The target is the GlcG protein from the Terrabacteria group, possibly just one domain of it.

Target sequence: MGTRRSWLGMVAGDSTAEHEGLEMTLSLETGRRIARFVHGAADRLHLRPLTVVVLDSGGHVVVAERSDFSPIGRFEIARGKAYGALALGMNSRAIMERGELQPQFVASATAALEGRVIPVPGGVLVDDSSGQLVGAVGVSGDTSDNDEAVAMEAIAAAGLKPRGARA

Starting minibinder: DARRERLDRQYEETEEEKAELFAEVREDARRNGIPPEPDSPGSEQTPEQKARLARLLERIVKLAQAR

The structures, and every change in binding, come from a computational model that judges predicted interfaces, not from measurement.

Does S40H, in the binder's loop, improve predicted binding, or is it a liability? The starting design has no reliable placement on the target, so S40 has no known partners. The mutation is a predicted liability. The histidine mutant is no easier to place, which leaves the cause unknown.

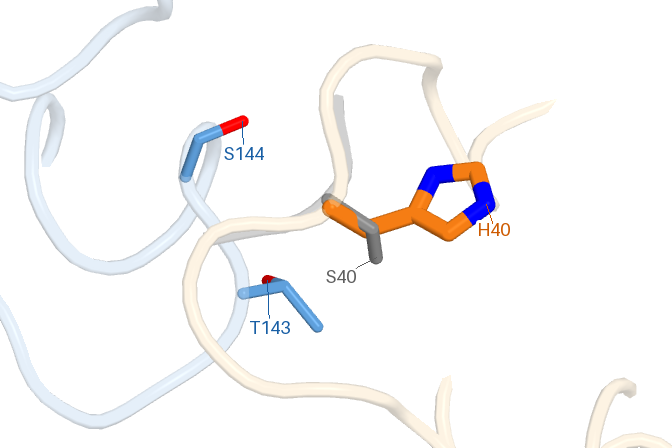
Close-up of S40H with target T143 and S144, showing the old side chain in gray, the new one in orange and target residues in blue. Here and below, any dashes link polar atoms that lie close in one sampled model; the text counts only contacts that most of the models share.

Does A64V, in the binder's second helix, cost us any predicted binding? Here too, the old residue's contacts are unknown. Yes, the model expects a loss. Valine adds branched bulk and suits helices less than alanine, which may matter, but the mutant's position is too uncertain to tell.

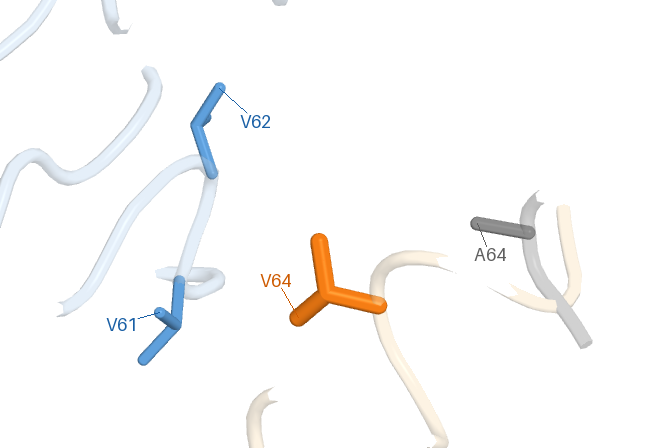
Close-up of A64V with target V61 and V62.

Is the Q65R mutant a stronger or weaker binder than the running best, still the starting design? Q65 lies near the end of the second helix, with no established partner. Weaker, by prediction. The added positive charge brings no dependable arrangement, so no contact explains the drop.

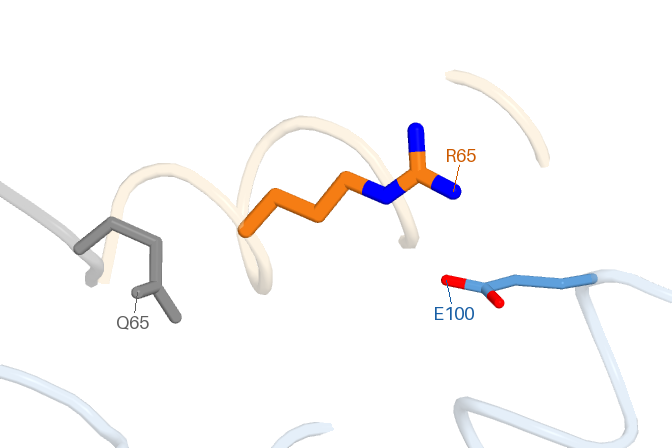
Close-up of Q65R with target E100.

Is predicted binding up, down or flat after E44M, which replaces a glutamate of unknown contacts in the binder's loop? Down. Trading the charge for a flexible, nonpolar side chain leaves the complex unresolved.

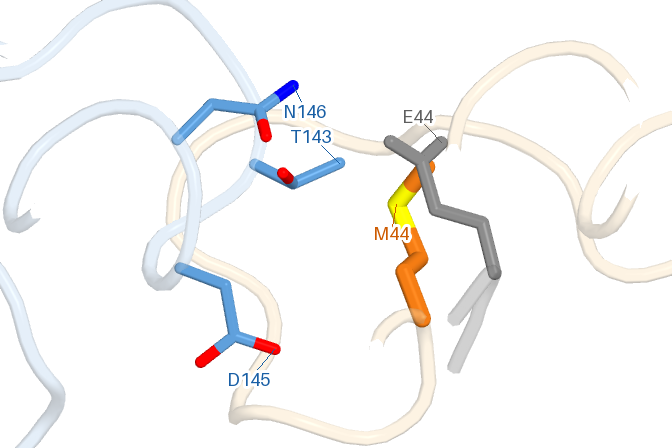
Close-up of E44M with target T143, D145 and N146.

Does L53K compromise binding relative to the running best? L53 belongs to the binder's second helix, and what it touches is uncertain. Yes, the prediction is worse. Lysine puts a charge where leucine offered a hydrophobic surface, but without a trustworthy complex we cannot say whether that is the cause.

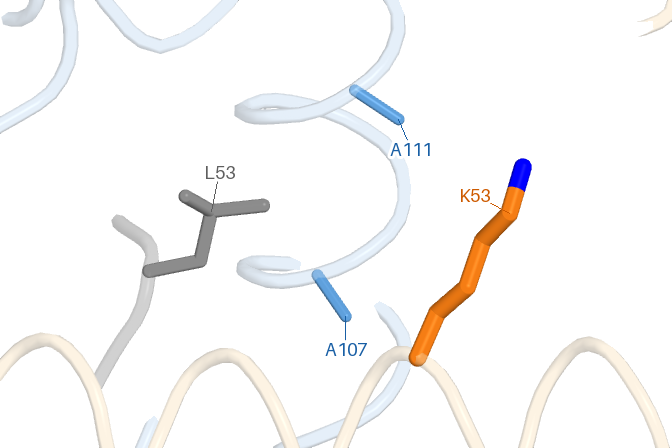
Close-up of L53K with target A107 and A111.

Would F22H likely compromise the binder's hold on the target? F22, in the first helix, has no contacts we can rely on. Yes, the predicted hold weakens. Histidine's ring is smaller and more polar, and may bury less well, though this mutant also lacks a credible placement.

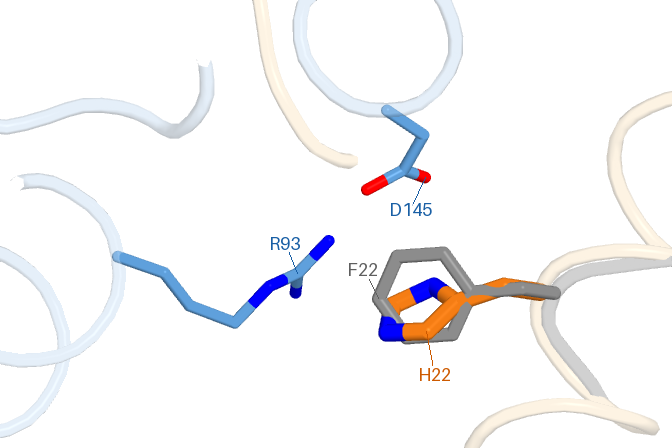
Close-up of F22H with target R93 and D145.

Does K18L improve predicted binding, or is it a liability? K18 is also in the binder's first helix, with no assignable partners. It improves predicted binding greatly, and the mutant becomes the running best. The binder now takes up a definite position, with L18 grazing target L45 and E153. Such light contact does not explain the whole gain. Plausibly, replacing a charge with a hydrophobic side chain lets this helix settle against target L45.

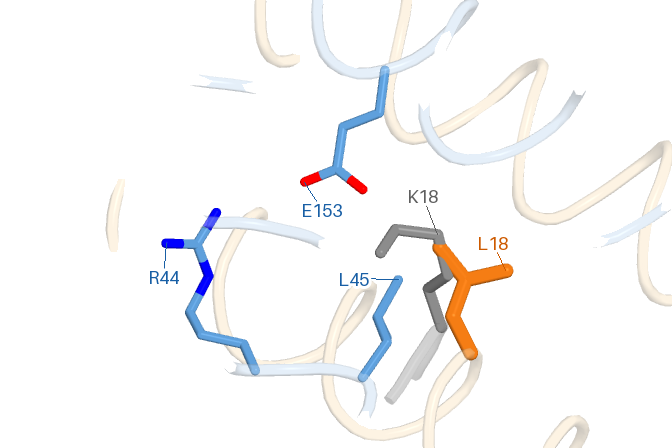
Close-up of K18L with target R44, L45 and E153.

Does A64L cost us anything in binding? In the running best, binder A64 rests against target A156. Yes, the predicted loss is large. Leucine reaches target A157 as well, and binder L18, R26 and L57 gain contacts. However, binder Y11 and E15 no longer nestle against target E153, and E15 loses its packing with target R44. Since valine also did worse here, the likely lesson is that extra bulk shifts the binder out of its fit.

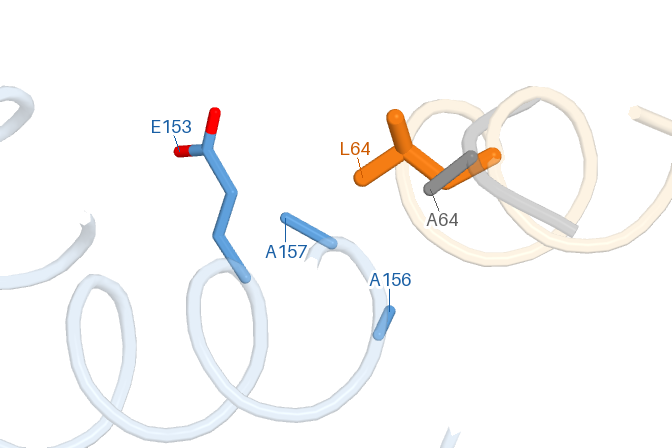
Close-up of A64L with target E153, A156 and A157.

Is the E44L mutant a stronger or weaker binder than the running best? The binder's E44 lies against target T143. Weaker, in the model. Leucine finds no lasting partner, and the binder sits differently. As with methionine, a nonpolar side chain may be a poor match for this loop position.

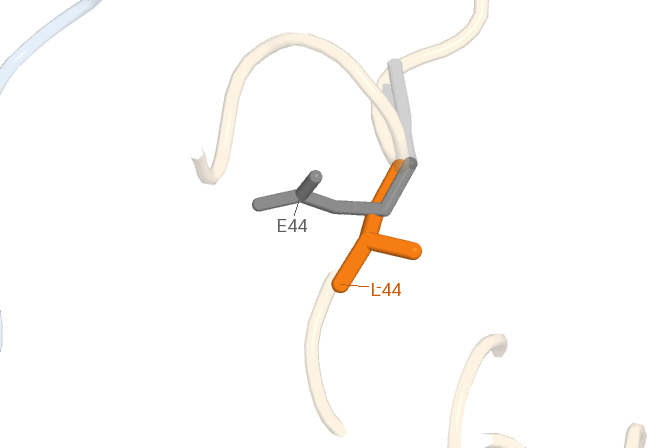
Close-up of E44L, with no target residue near enough to be drawn.

Is predicted binding up, down or flat after D39H? This aspartate in the binder's loop forms salt bridges with target R74 and K81, a hydrogen bond to S140 and a backbone pairing with D142, although target D147 brings a like charge nearby. Down. The binder moves, and H39 is left with a backbone hydrogen bond to target R116. A compact negative side chain probably anchors the loop in this basic pocket, as histidine cannot.

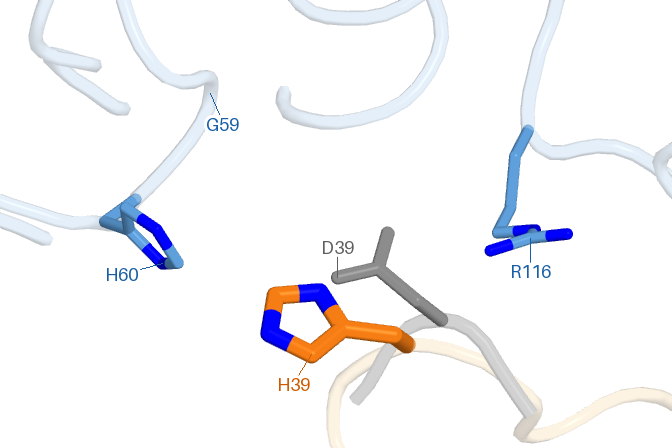
Close-up of D39H with target G59, H60 and R116.

Does L53N compromise binding relative to the running best? Binder L53 only brushes target D145 and A149. Yes, the model has it doing far worse, and can no longer place the binder reliably. So faint a contact hardly explains this. Asparagine offers less packing surface and is a poor helix former, so it may unsettle the second helix.

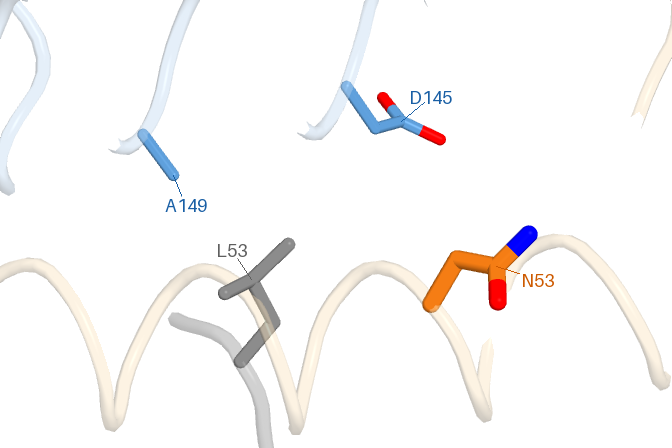
Close-up of L53N with target D145 and A149.

Would L53H, replacing that same leucine beside target D145 and A149, likely compromise the binder's hold? Unlikely; the predicted hold tightens, and this mutant is the new running best. H53 presses against target D145, while binder Q45 eases away from it. Binder L18 closes on target L45, and binder L57 and V61 on target M152. Histidine's flat, polar ring may suit the aspartate while supplying a packing surface that asparagine and flexible lysine lack.

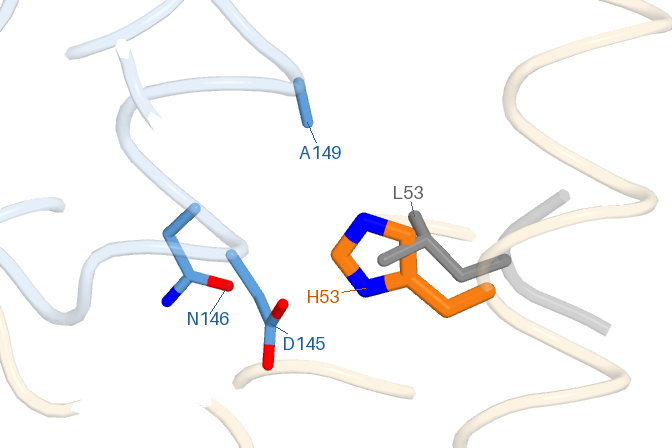
Close-up of L53H with target D145, N146 and A149.

Does Q45S improve predicted binding, or is it a liability? Q45, in the binder's loop, now just skims target D145. It improves predicted binding and joins K18L and L53H in the running best. Serine's own contact is equally light, but binder H53 gains a hydrogen bond to the backbone of target D145. The shorter side chain may give the histidine room to settle.

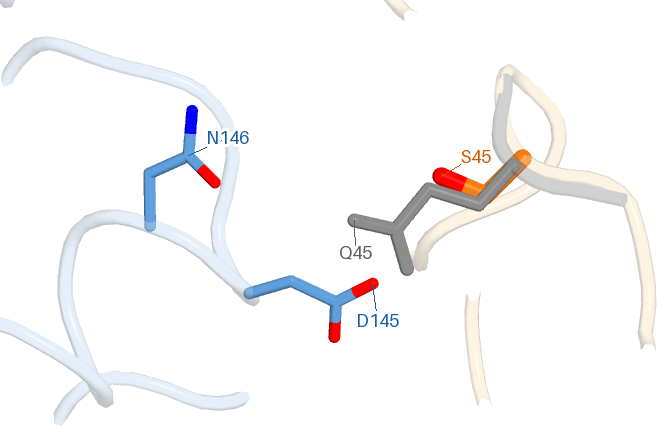
Close-up of Q45S with target D145 and N146.

Does Y11N cost us anything in binding? Y11, in the binder's first helix, both leans on target E153 and hydrogen-bonds to it. Yes, much of the predicted binding is lost, along with any dependable placement. Asparagine can also donate hydrogen bonds, but it probably lacks the reach and broad ring that tyrosine uses here.

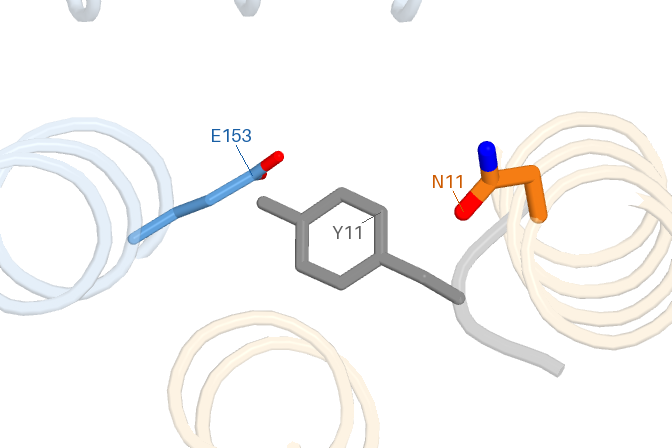
Close-up of Y11N with target E153.

Is the F22R mutant a stronger or weaker binder than the running best? Binder F22 is tucked against target L45, L47 and N146. Far weaker, by prediction. Arginine keeps L47 and N146, and adds a salt bridge with target D142 and a hydrogen bond to the backbone of target H46. Yet both it and binder L18 lose their packing against target L45. With histidine also faring worse, this suggests that polar bonds cannot make up for hydrophobic cover of that leucine.

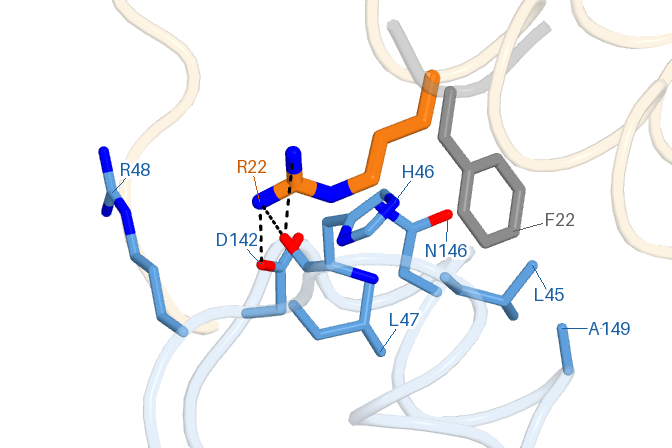
Close-up of F22R with target L45, H46, L47, D142 and N146.

Is predicted binding up, down or flat after E15D? E15, in the binder's first helix, lies along target R44 and forms a salt bridge with it, close to the like charge of target E153. Sharply down, with the binder's position no longer clear. Aspartate keeps the charge but is one carbon shorter and less at home in a helix, so it may fail to reach the arginine properly.

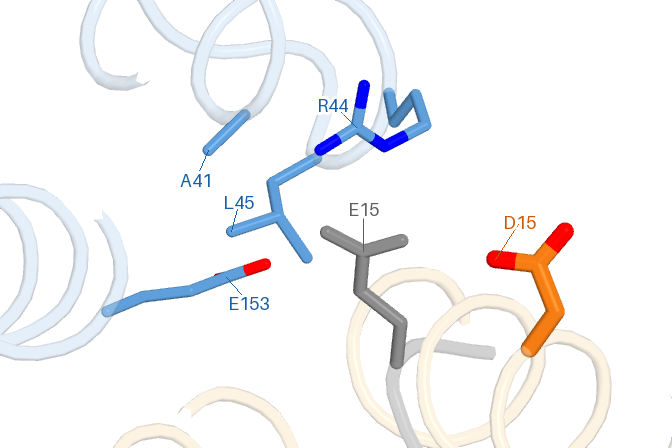
Close-up of E15D with target A41, R44, L45 and E153.

Does E37Q compromise binding relative to the running best? E37, in the binder's loop, has only glancing contact with target R48, D142 and T143. Yes, severely in the model, which cannot settle on a placement. The contacts do not account for this. Glutamine keeps the shape but removes the charge, so a longer-range attraction to target R48 may have mattered.

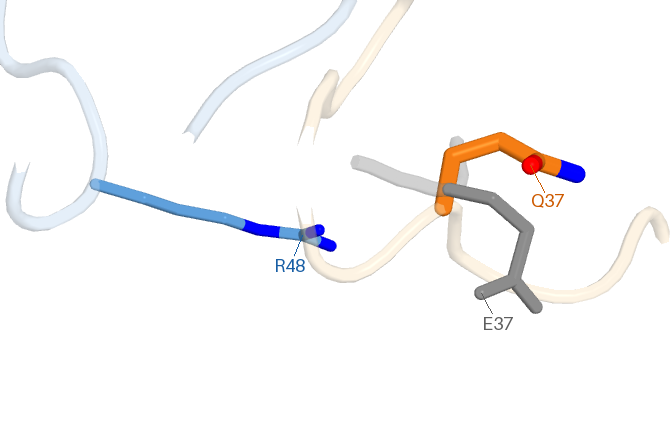
Close-up of E37Q with target R48.

Would E44M likely compromise the hold if made in the current running best? Binder E44 sits against target T143, near the like charge of target D145. Yes, the predicted hold is far weaker. Methionine removes that repulsion and packs against D145, and binder A64 and Q65 gain contact with target A157 and A156, respectively. But binder H53 loses both its packing and its hydrogen bond with D145, so methionine may be displacing a more useful partner. Every nonpolar replacement tried here has done worse than glutamate.

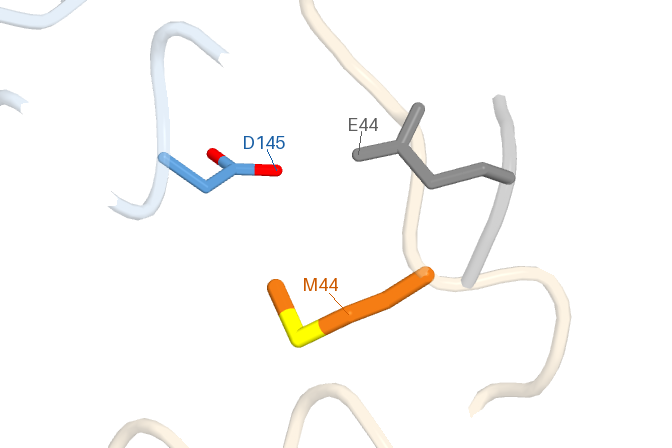
Close-up of E44M with target D145.

The best design overall is K18L+Q45S+L53H. It is predicted to bind far better than the start, with a confidently modelled interface.

Final sequence: DARRERLDRQYEETEEELAELFAEVREDARRNGIPPEPDSPGSESTPEQKARHARLLERIVKLAQAR

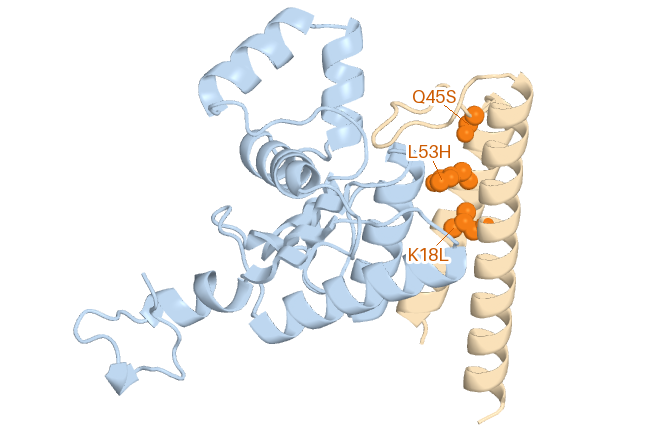
The whole final complex, with the target in pale blue, the binder in pale orange and the side chains that differ from the start as orange spheres.

The predictions favor a binder that engages this target with both helices and the loop between them. On the first helix, they favor hydrophobic L18, A19 and F22 covering target L45, with F22 extending to target L47 and N146. Beside that patch they favor long side chains with polar tips: tyrosine at 11 for target E153 and glutamate at 15 for target R44.

In the loop, the predictions favor aspartate at 39 for target R74, K81 and S140, glutamates at 37 and 44, and a small serine at 45. Binder P38 rests on target R48 and R74, while the backbones of binder D39 and S40 pair with those of target D142 and S144.

On the second helix, they favor histidine at 53 against target D145, which also forms a salt bridge with binder K50. Hydrophobic L57, I60 and V61 cover the target helix running from A149 to A156, and a small alanine at 64 fits against target A156.

The predictions argue against charged or polar side chains at binder positions 18 and 22, shorter ones at 11 and 15, loss of the negative charge at 37 or 39, nonpolar residues at 44, asparagine at 53 and added bulk at 64. They favor a new contact only when it leaves the existing ones around target R44, L45, D145 and E153 intact.